Reshaping a minibinder against a roadblock/LC7 protein

The starting design is an 82-residue minibinder that lies against a strand and a helix of a roadblock/LC7 domain-containing protein from Nocardiopsaceae. All structures and binding outcomes here are computed predictions, not measurements.

Target sequence: MNKTGPPSTSPALSALLAEVPGVENVVLCTEGGMVHTLARGADRRGADQLSALGSFLFSGAGRIGSLTRYGAVDHVVIRLRGGGSLLVRPVGEFLRVVMLTRADTPLPRAAVALDRLVQELEGSLPARR

Starting design: SQKATYDDENVKIEVEVEGNTIHIRQRMELEVDGEKEVVEADITFHYTPDDDQKDRFEFTASDLAEIMAEARAIFEAVMALQ

Co-folded model of the target and the binder:
């Protein structure tokens, strides 16, 4: 984070962490990889790293989607051997939500919770006129 | 569906394209302090088609090469965080 003020916190992000055991962090970031919003009490350095990685992954997926004419990125999932998972979803045109889970996370439940979170966040964005 | 594989002495990347999903499986062998370490990642890109009225896209060899290059870059970025 350069000279801008601190990022906001969100009850919706905090609620996801409370709802789904094993979710380690969830952040809302800009397409440029800056933290936009984080959960209350979240590790800020972890949020910065997650935002940068999530933005990078989403951008790569977008370039492939443009190249292949597959369209807009719906979501990105990374599963690591013996470890957790990273999930990235778009929120509107300019934001991404990035979720990191531990290996013991119930992934179907985490995915459903993430989908609900994205819908809630998108409902909070200003509509284009 | 379409498949492509990159395979060298240290890295194996498999790309499979199915519907509006690109599935990438990566395996890399590293040596750390004389011991062999294996790192694997399973990456999935899901897309919303821009044009539902078009038939399946046919990828060229150049398209698949670009996908493999992006997959490699993504894997390296993930490794940097681990």
């Amino acid at each position: 984070m350069n000279k801008t003020g601190p990022p906001s916190t969100s009850p919706a992000l905090s609620a996801l962490l409370a709802e789904v055991p094993g979710v380690e962090n969830v952040v809302l970031c800009t397409e440029g990889g800056m933290v936009h919003t984080l959960a209350r009490g979240a590790d800020r350095r972890g949020a910065d790293q997650l935002s940068a990685l999530g933005s990078f992954l989403f951008s790569g997926a977008g370039r492939i989607g443009s190249l292949t004419r597959y369209g807009a990125v719906d979501h990105v999932v990374i599963r690591l051997r013996g470890g957790g998972s990273l999930l990235v979803r778009p929120v509107g045109e300019f934001l991404r939500v990035v979720m990191l889970t531990r290996a013991d996370t119930p992934l179907p439940r985490a995915a459903v919770a993430l989908d609900r979170l994205v819908q809630e966040l998108e409902g909070s964005l200003p509509a284009r006129r | 569906s379409q498949k492509a594989t990159y395979d060298d002495e240290n890295v194996k990347i498999e790309v499979e394209v199915e519907g509006n999903t690109i599935h990438i499986r990566q395996r890399m062998e590293l040596e750390v302090d004389g011991e062999k370490e294996v790192v694997e990642a399973d990456i999935t890109f899901h897309y919303t088609p821009d044009d539902d009225q078009k038939d399946r896209f046919e990828f060229t060899a150049s398209d698949l090469a670009e996908i493999m290059a992006e997959a490699r870059a993504i894997f390296e970025a993930v490794m940097a965080l681990q």

The binder's fourth strand pairs with the target's strand, with backbone hydrogen bonds running from target A72 to R81. Binder F45 and Y47 reach toward the target helix, while the binder's second helix covers target L53, F56 and L57. Each mutant is built on, and compared with, the best design so far, called the working design. Swaps always name binder residues.

The first mutant is N20F/Y47I. Loop residue N20 grazes target Y70, while Y47 hydrogen-bonds to the backbone of target A61 and lies against G65, Y70 and V73. The predicted outcome is a steep decline in binding. The mutant has no reliable placement on the target, and either swap could be responsible.

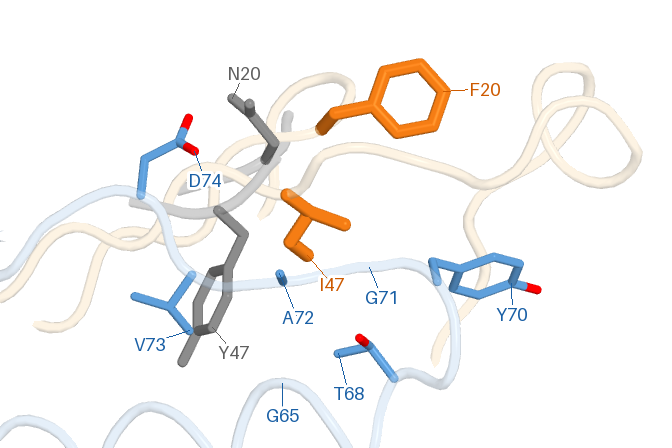
Y47I and N20F near target Y70 and V73, with old side chains gray, new ones orange and target residues blue. Here and below, any dashes link polar atoms that lie close in one sampled model; the discussion ignores those that don't recur across predictions.

Next comes I74M, in the second helix, where isoleucine touches target L57. As modeled, it appears to enhance binding. Methionine keeps that contact and adds target G60, probably because its longer, flexible chain can enter the space a glycine leaves on a helix. I74M joins the working design.

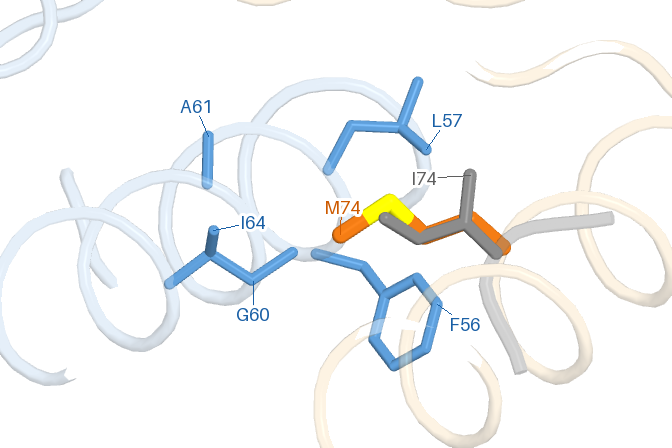
I74M beside target L57 and G60.

L64K changes a first-helix leucine that has no lasting contact with the target. In the prediction, this mutant looks like a wash. Lysine finds no partner either, which may be why, and L64 stays.

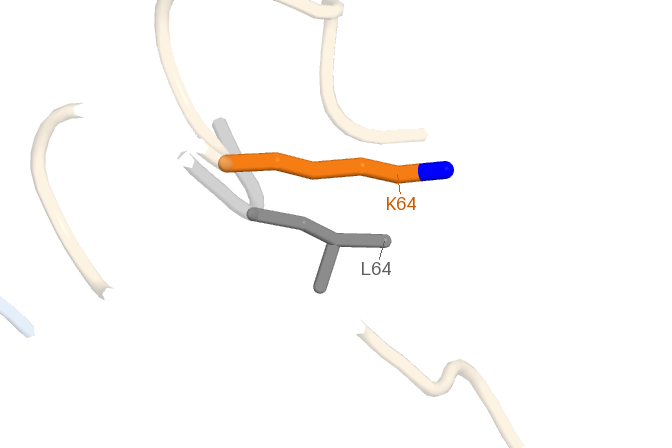
L64K, with no target residue near enough to draw.

N20L replaces only the loop asparagine that brushes target Y70. Of the two, the working design is predicted to be the far better binder. The mutant settles into no dependable pose. Asparagine readily adopts turn conformations that leucine disfavors, so the loop's shape may be at stake, and N20F alone might have been enough to undo the first mutant.

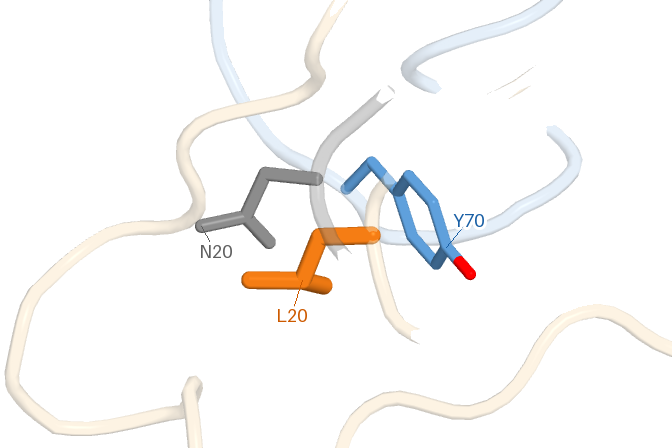
N20L near target Y70, with the mutant laid onto the earlier design's pose.

E37K/Y47F/L64K alters two residues without steady target contacts, along with Y47, which now hydrogen-bonds to the backbone of target A61 and G65. Following these swaps, the modeled complex shows impaired binding. Phenylalanine still meets target G65, Y70 and V73 but lacks the hydroxyl for those bonds, and binder F59 leaves target T68. With three swaps together, the decline cannot be pinned on the hydroxyl.

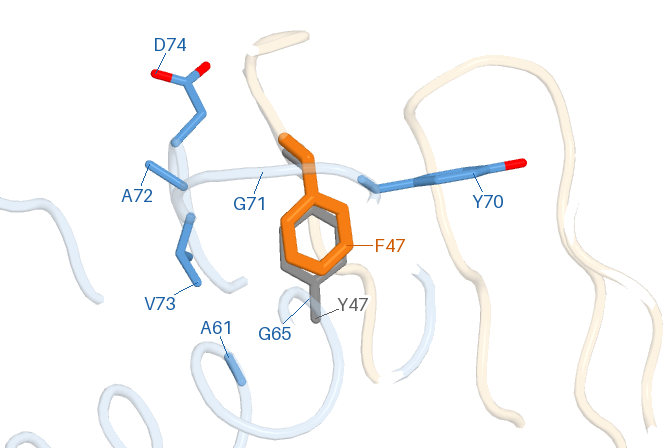
Y47F among target A61, G65, Y70 and V73.

M74D replaces the methionine lying against target L57 and G60. When you put aspartate here, predicted affinity falls sharply. No convincing complex forms, most likely because a short, charged side chain must shed its water against a nonpolar surface that offers nothing in return.

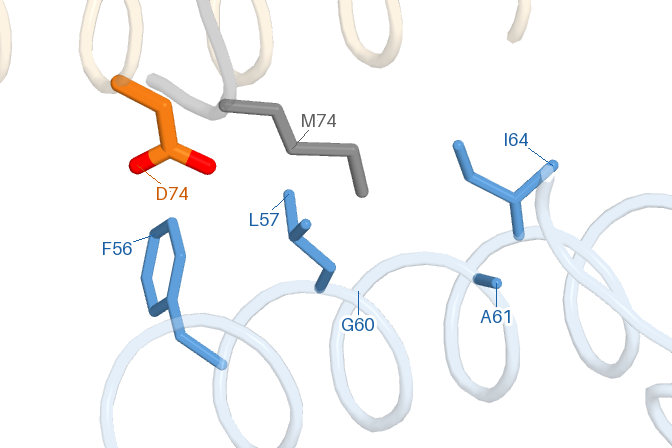
M74D near target L57 and G60, with the mutant laid onto the earlier design's pose.

F45I is made in the pairing strand, where the ring touches target A61, I64 and V76. The computed outcome is an improvement. Isoleucine keeps target A61 and V76 but gives up I64. Elsewhere, binder E40 gains a salt bridge to target R81 and binder F57 meets target R69, while binder Y47 stops pressing against target A61. A smaller, beta-branched residue suits a strand and may let the partners seat more comfortably. F45I is carried forward.

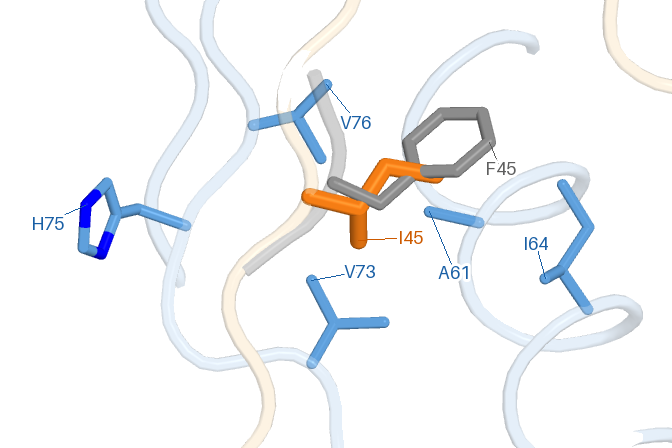
F45I facing target A61, I64 and V76.

E40N/I43W/Y47W changes three residues of that strand. E40 bonds to target R81, I43 touches target I78, and Y47 sits between the target's helix and loop. In the model, the combination appears to impair binding severely. There is no trustworthy pose to inspect. Two tryptophans may simply not fit, though the loss of the glutamate could also matter.

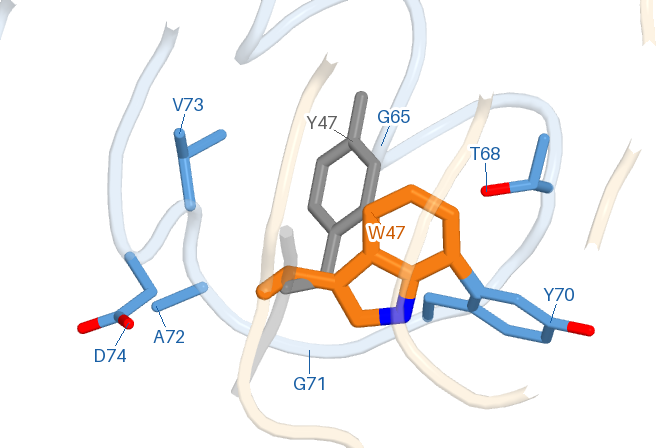
Y47W near target G65, Y70 and V73.

P49L replaces a loop proline that makes no steady target contact. The mutant looks about even in predicted binding. Leucine reaches target Y70, but binder I22 loses that same residue and binder F57 loses target R69, so the gain and losses may cancel. Proline stays.

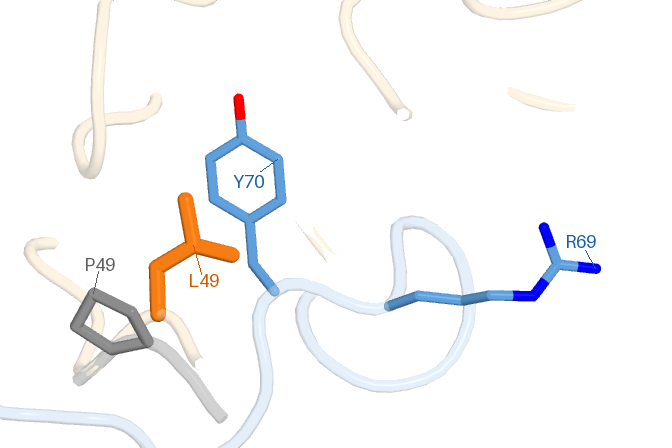
P49L beside target R69 and Y70.

In D42N/Q82M, the old aspartate pairs with the backbone of target R79, and the terminal glutamine rests on target L80. Between mutant and working design, neither is predicted to bind clearly better. Asparagine preserves the pairing, as expected of a main-chain bond. Methionine adds target L100, perhaps too loosely at the chain's end to count, and neither swap is kept.

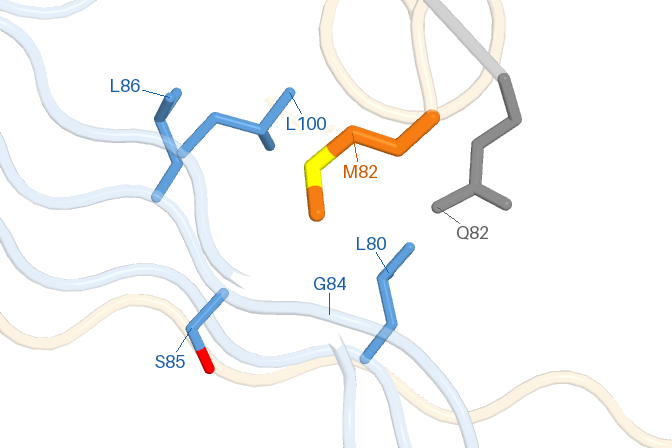
Q82M near target L80 and L100.

A41L enlarges a strand residue that touches target L80. Following the swap, the complex shows essentially unchanged predicted binding. Leucine contacts target I78 instead. Binder E37 and V39 engage target R81 while binder E40 loses its backbone bond there, which suggests a rearrangement with no net benefit. Alanine stays.

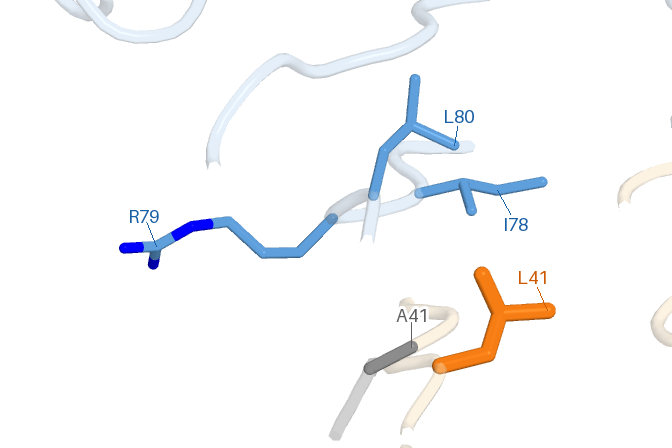
A41L alongside target I78, R79 and L80.

Q82I returns to the terminal glutamine on target L80. When you put isoleucine there, expected affinity holds. It touches the same leucine, so extra hydrophobicity seems to buy little here, and the swap is left out.

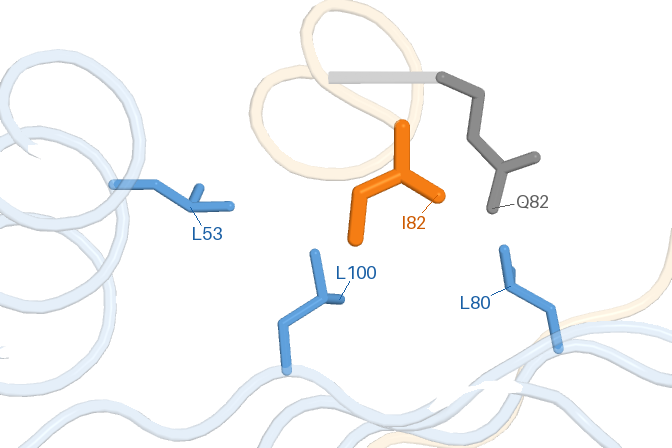
Q82I near target L53, L80 and L100.

H46L is made where histidine pairs with the backbone of target D74 and H75 and leans on the latter. The predicted outcome is no real change. Leucine keeps both bonds and also lies against target D74. The main chain probably does the work at this position, and H46 remains.

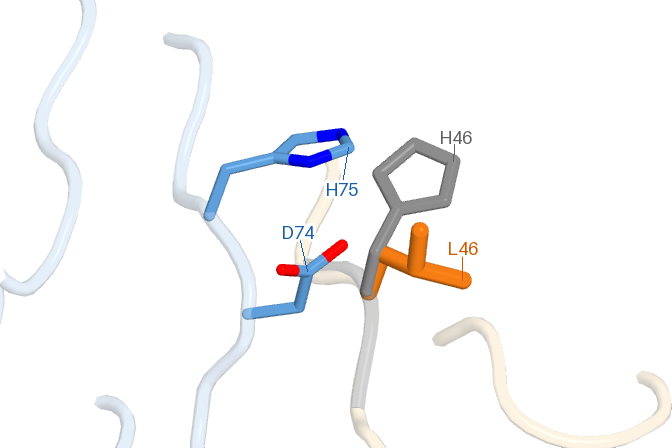
H46L opposite target D74 and H75.

V17M/L81F changes a second-strand valine touching target Y70 and a second-helix leucine touching target L53. As modeled, the pair appears to strengthen binding. Phenylalanine spreads across target Q49, L50, L53 and L100, whereas methionine only skims target T68 and Y70. Binder E40 lets go of target R81. The ring filling a largely nonpolar patch is the likelier explanation, but neither swap is tested alone. Both enter the working design.

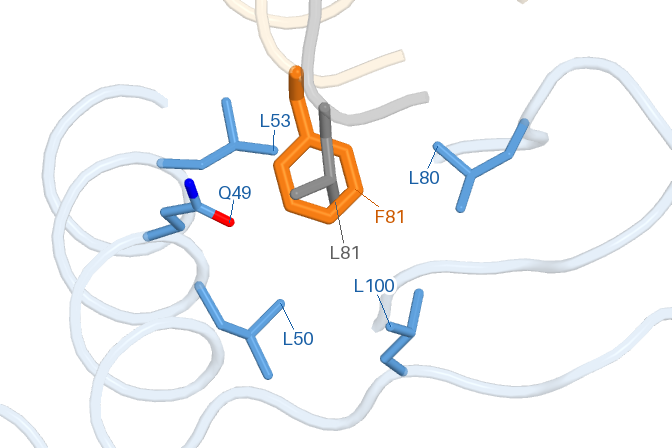
L81F among target Q49, L50, L53 and L100.

D51R/A71D/M79L alters two loop residues and one in the second helix, of which only A71 even grazes the target, at I64. This mutant looks like a step forward in predicted binding. None of the new side chains holds a target contact, so their contacts do not explain it. The effect may be indirect: binder L64 and M74 now reach target I64 and binder F59 meets target L67, although other contacts lapse, including the bond from binder G19 to target Y70. All three swaps are kept.

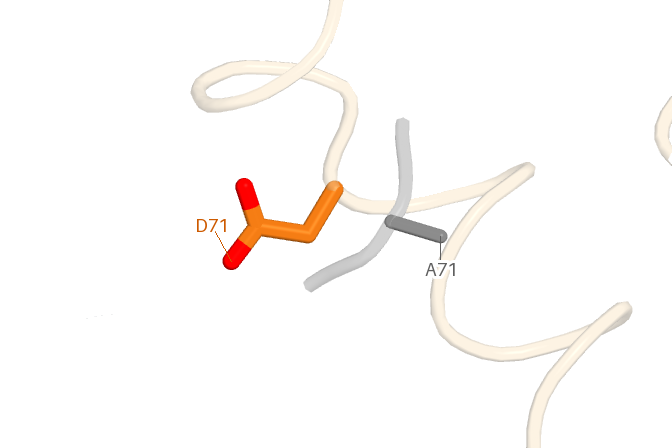
A71D, with the old binder laid onto the new pose and no target residue near enough to draw.

In I43M/T44L/T48K, the old isoleucine lightly touches target V76, V77 and I78, and the threonines pair with the backbone of target V77 and A72. Of the two designs, the working design is the better predicted binder. Both backbone bonds survive, methionine meets target I78 and lysine meets target D74. However, binder I22, I45 and Y47 lose target T68, V73 and A72 respectively. A looser fit around the target loop may be the cost, with no single swap identifiable as the cause.

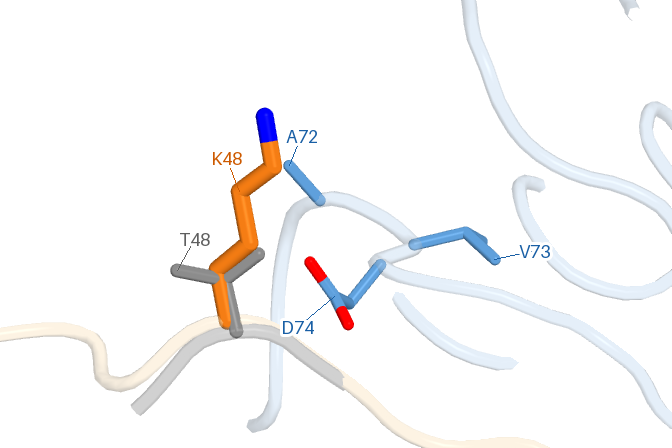
T48K beside target A72, V73 and D74.

Y47F, now alone, removes the hydroxyl from a tyrosine that bonds to the backbone of target A61 and G65 and lines the target loop from Y70 to V73. Following the swap, modeled binding is about unchanged. The ring retains target G65, Y70 and V73, and binder I45 picks up target I64. The hydroxyl thus seems dispensable here, so the decline with E37K/Y47F/L64K may reflect E37K, the combination or the earlier background. Tyrosine stays.

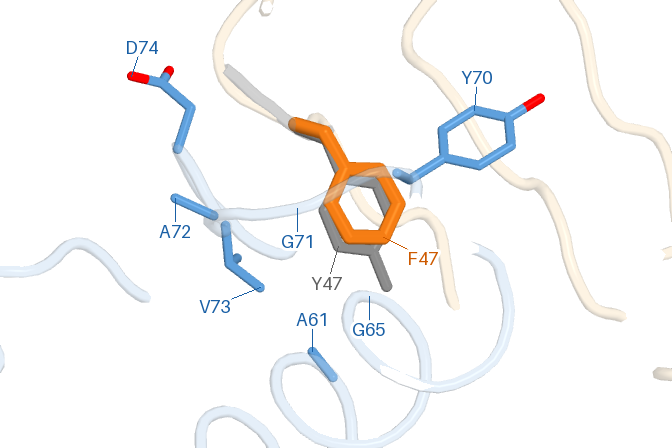
Y47F near target A61, G65, Y70 and V73.

F57I replaces a loop phenylalanine resting against target R69. When you put in isoleucine, computed affinity stays about level. The same contact persists, suggesting that it needs no aromatic ring, and the swap is not adopted.

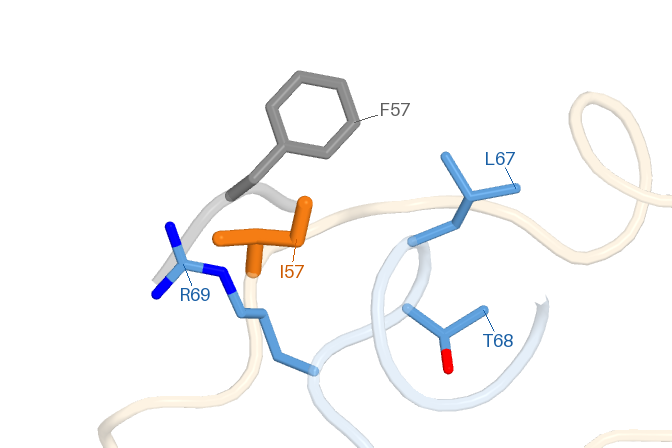
F57I beside target L67, T68 and R69.

The best design overall carries V17M/F45I/D51R/A71D/I74M/M79L/L81F. It is predicted to bind far better than the start, with a confidently modeled interface.

Final design: SQKATYDDENVKIEVEMEGNTIHIRQRMELEVDGEKEVVEADITIHYTPDRDQKDRFEFTASDLAEIMAEDRAMFEAVLAFQ

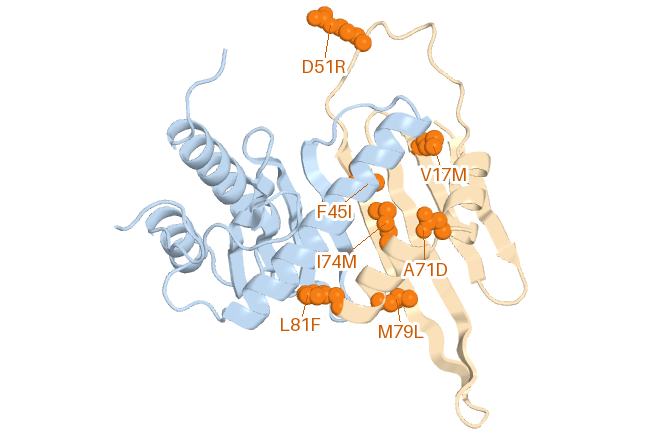
The whole final complex, with the target pale blue, the binder pale orange and side chains that differ from the start as orange spheres.

Against this target, the predictions favor a binder strand whose positions 42, 44, 46 and 48 pair with the target backbone from A72 to R79. Along that strand, they prefer isoleucine to phenylalanine at 45 and accept either tyrosine or phenylalanine at 47, against target G65, Y70 and V73. The binder's second helix should cover the target's nonpolar surface, with a flexible methionine at 74 over target L57, G60 and I64, and probably an aromatic ring at 81 among target L50, L53, L80 and L100.

The predictions disfavor aspartate at binder position 74 and a large hydrophobic residue in place of binder N20, despite that residue's slight contact. Several bulkier side chains added together along the pairing strand also fare poorly, while extra hydrophobicity at binder positions 41, 46, 49 and 82 brings no clear predicted gain.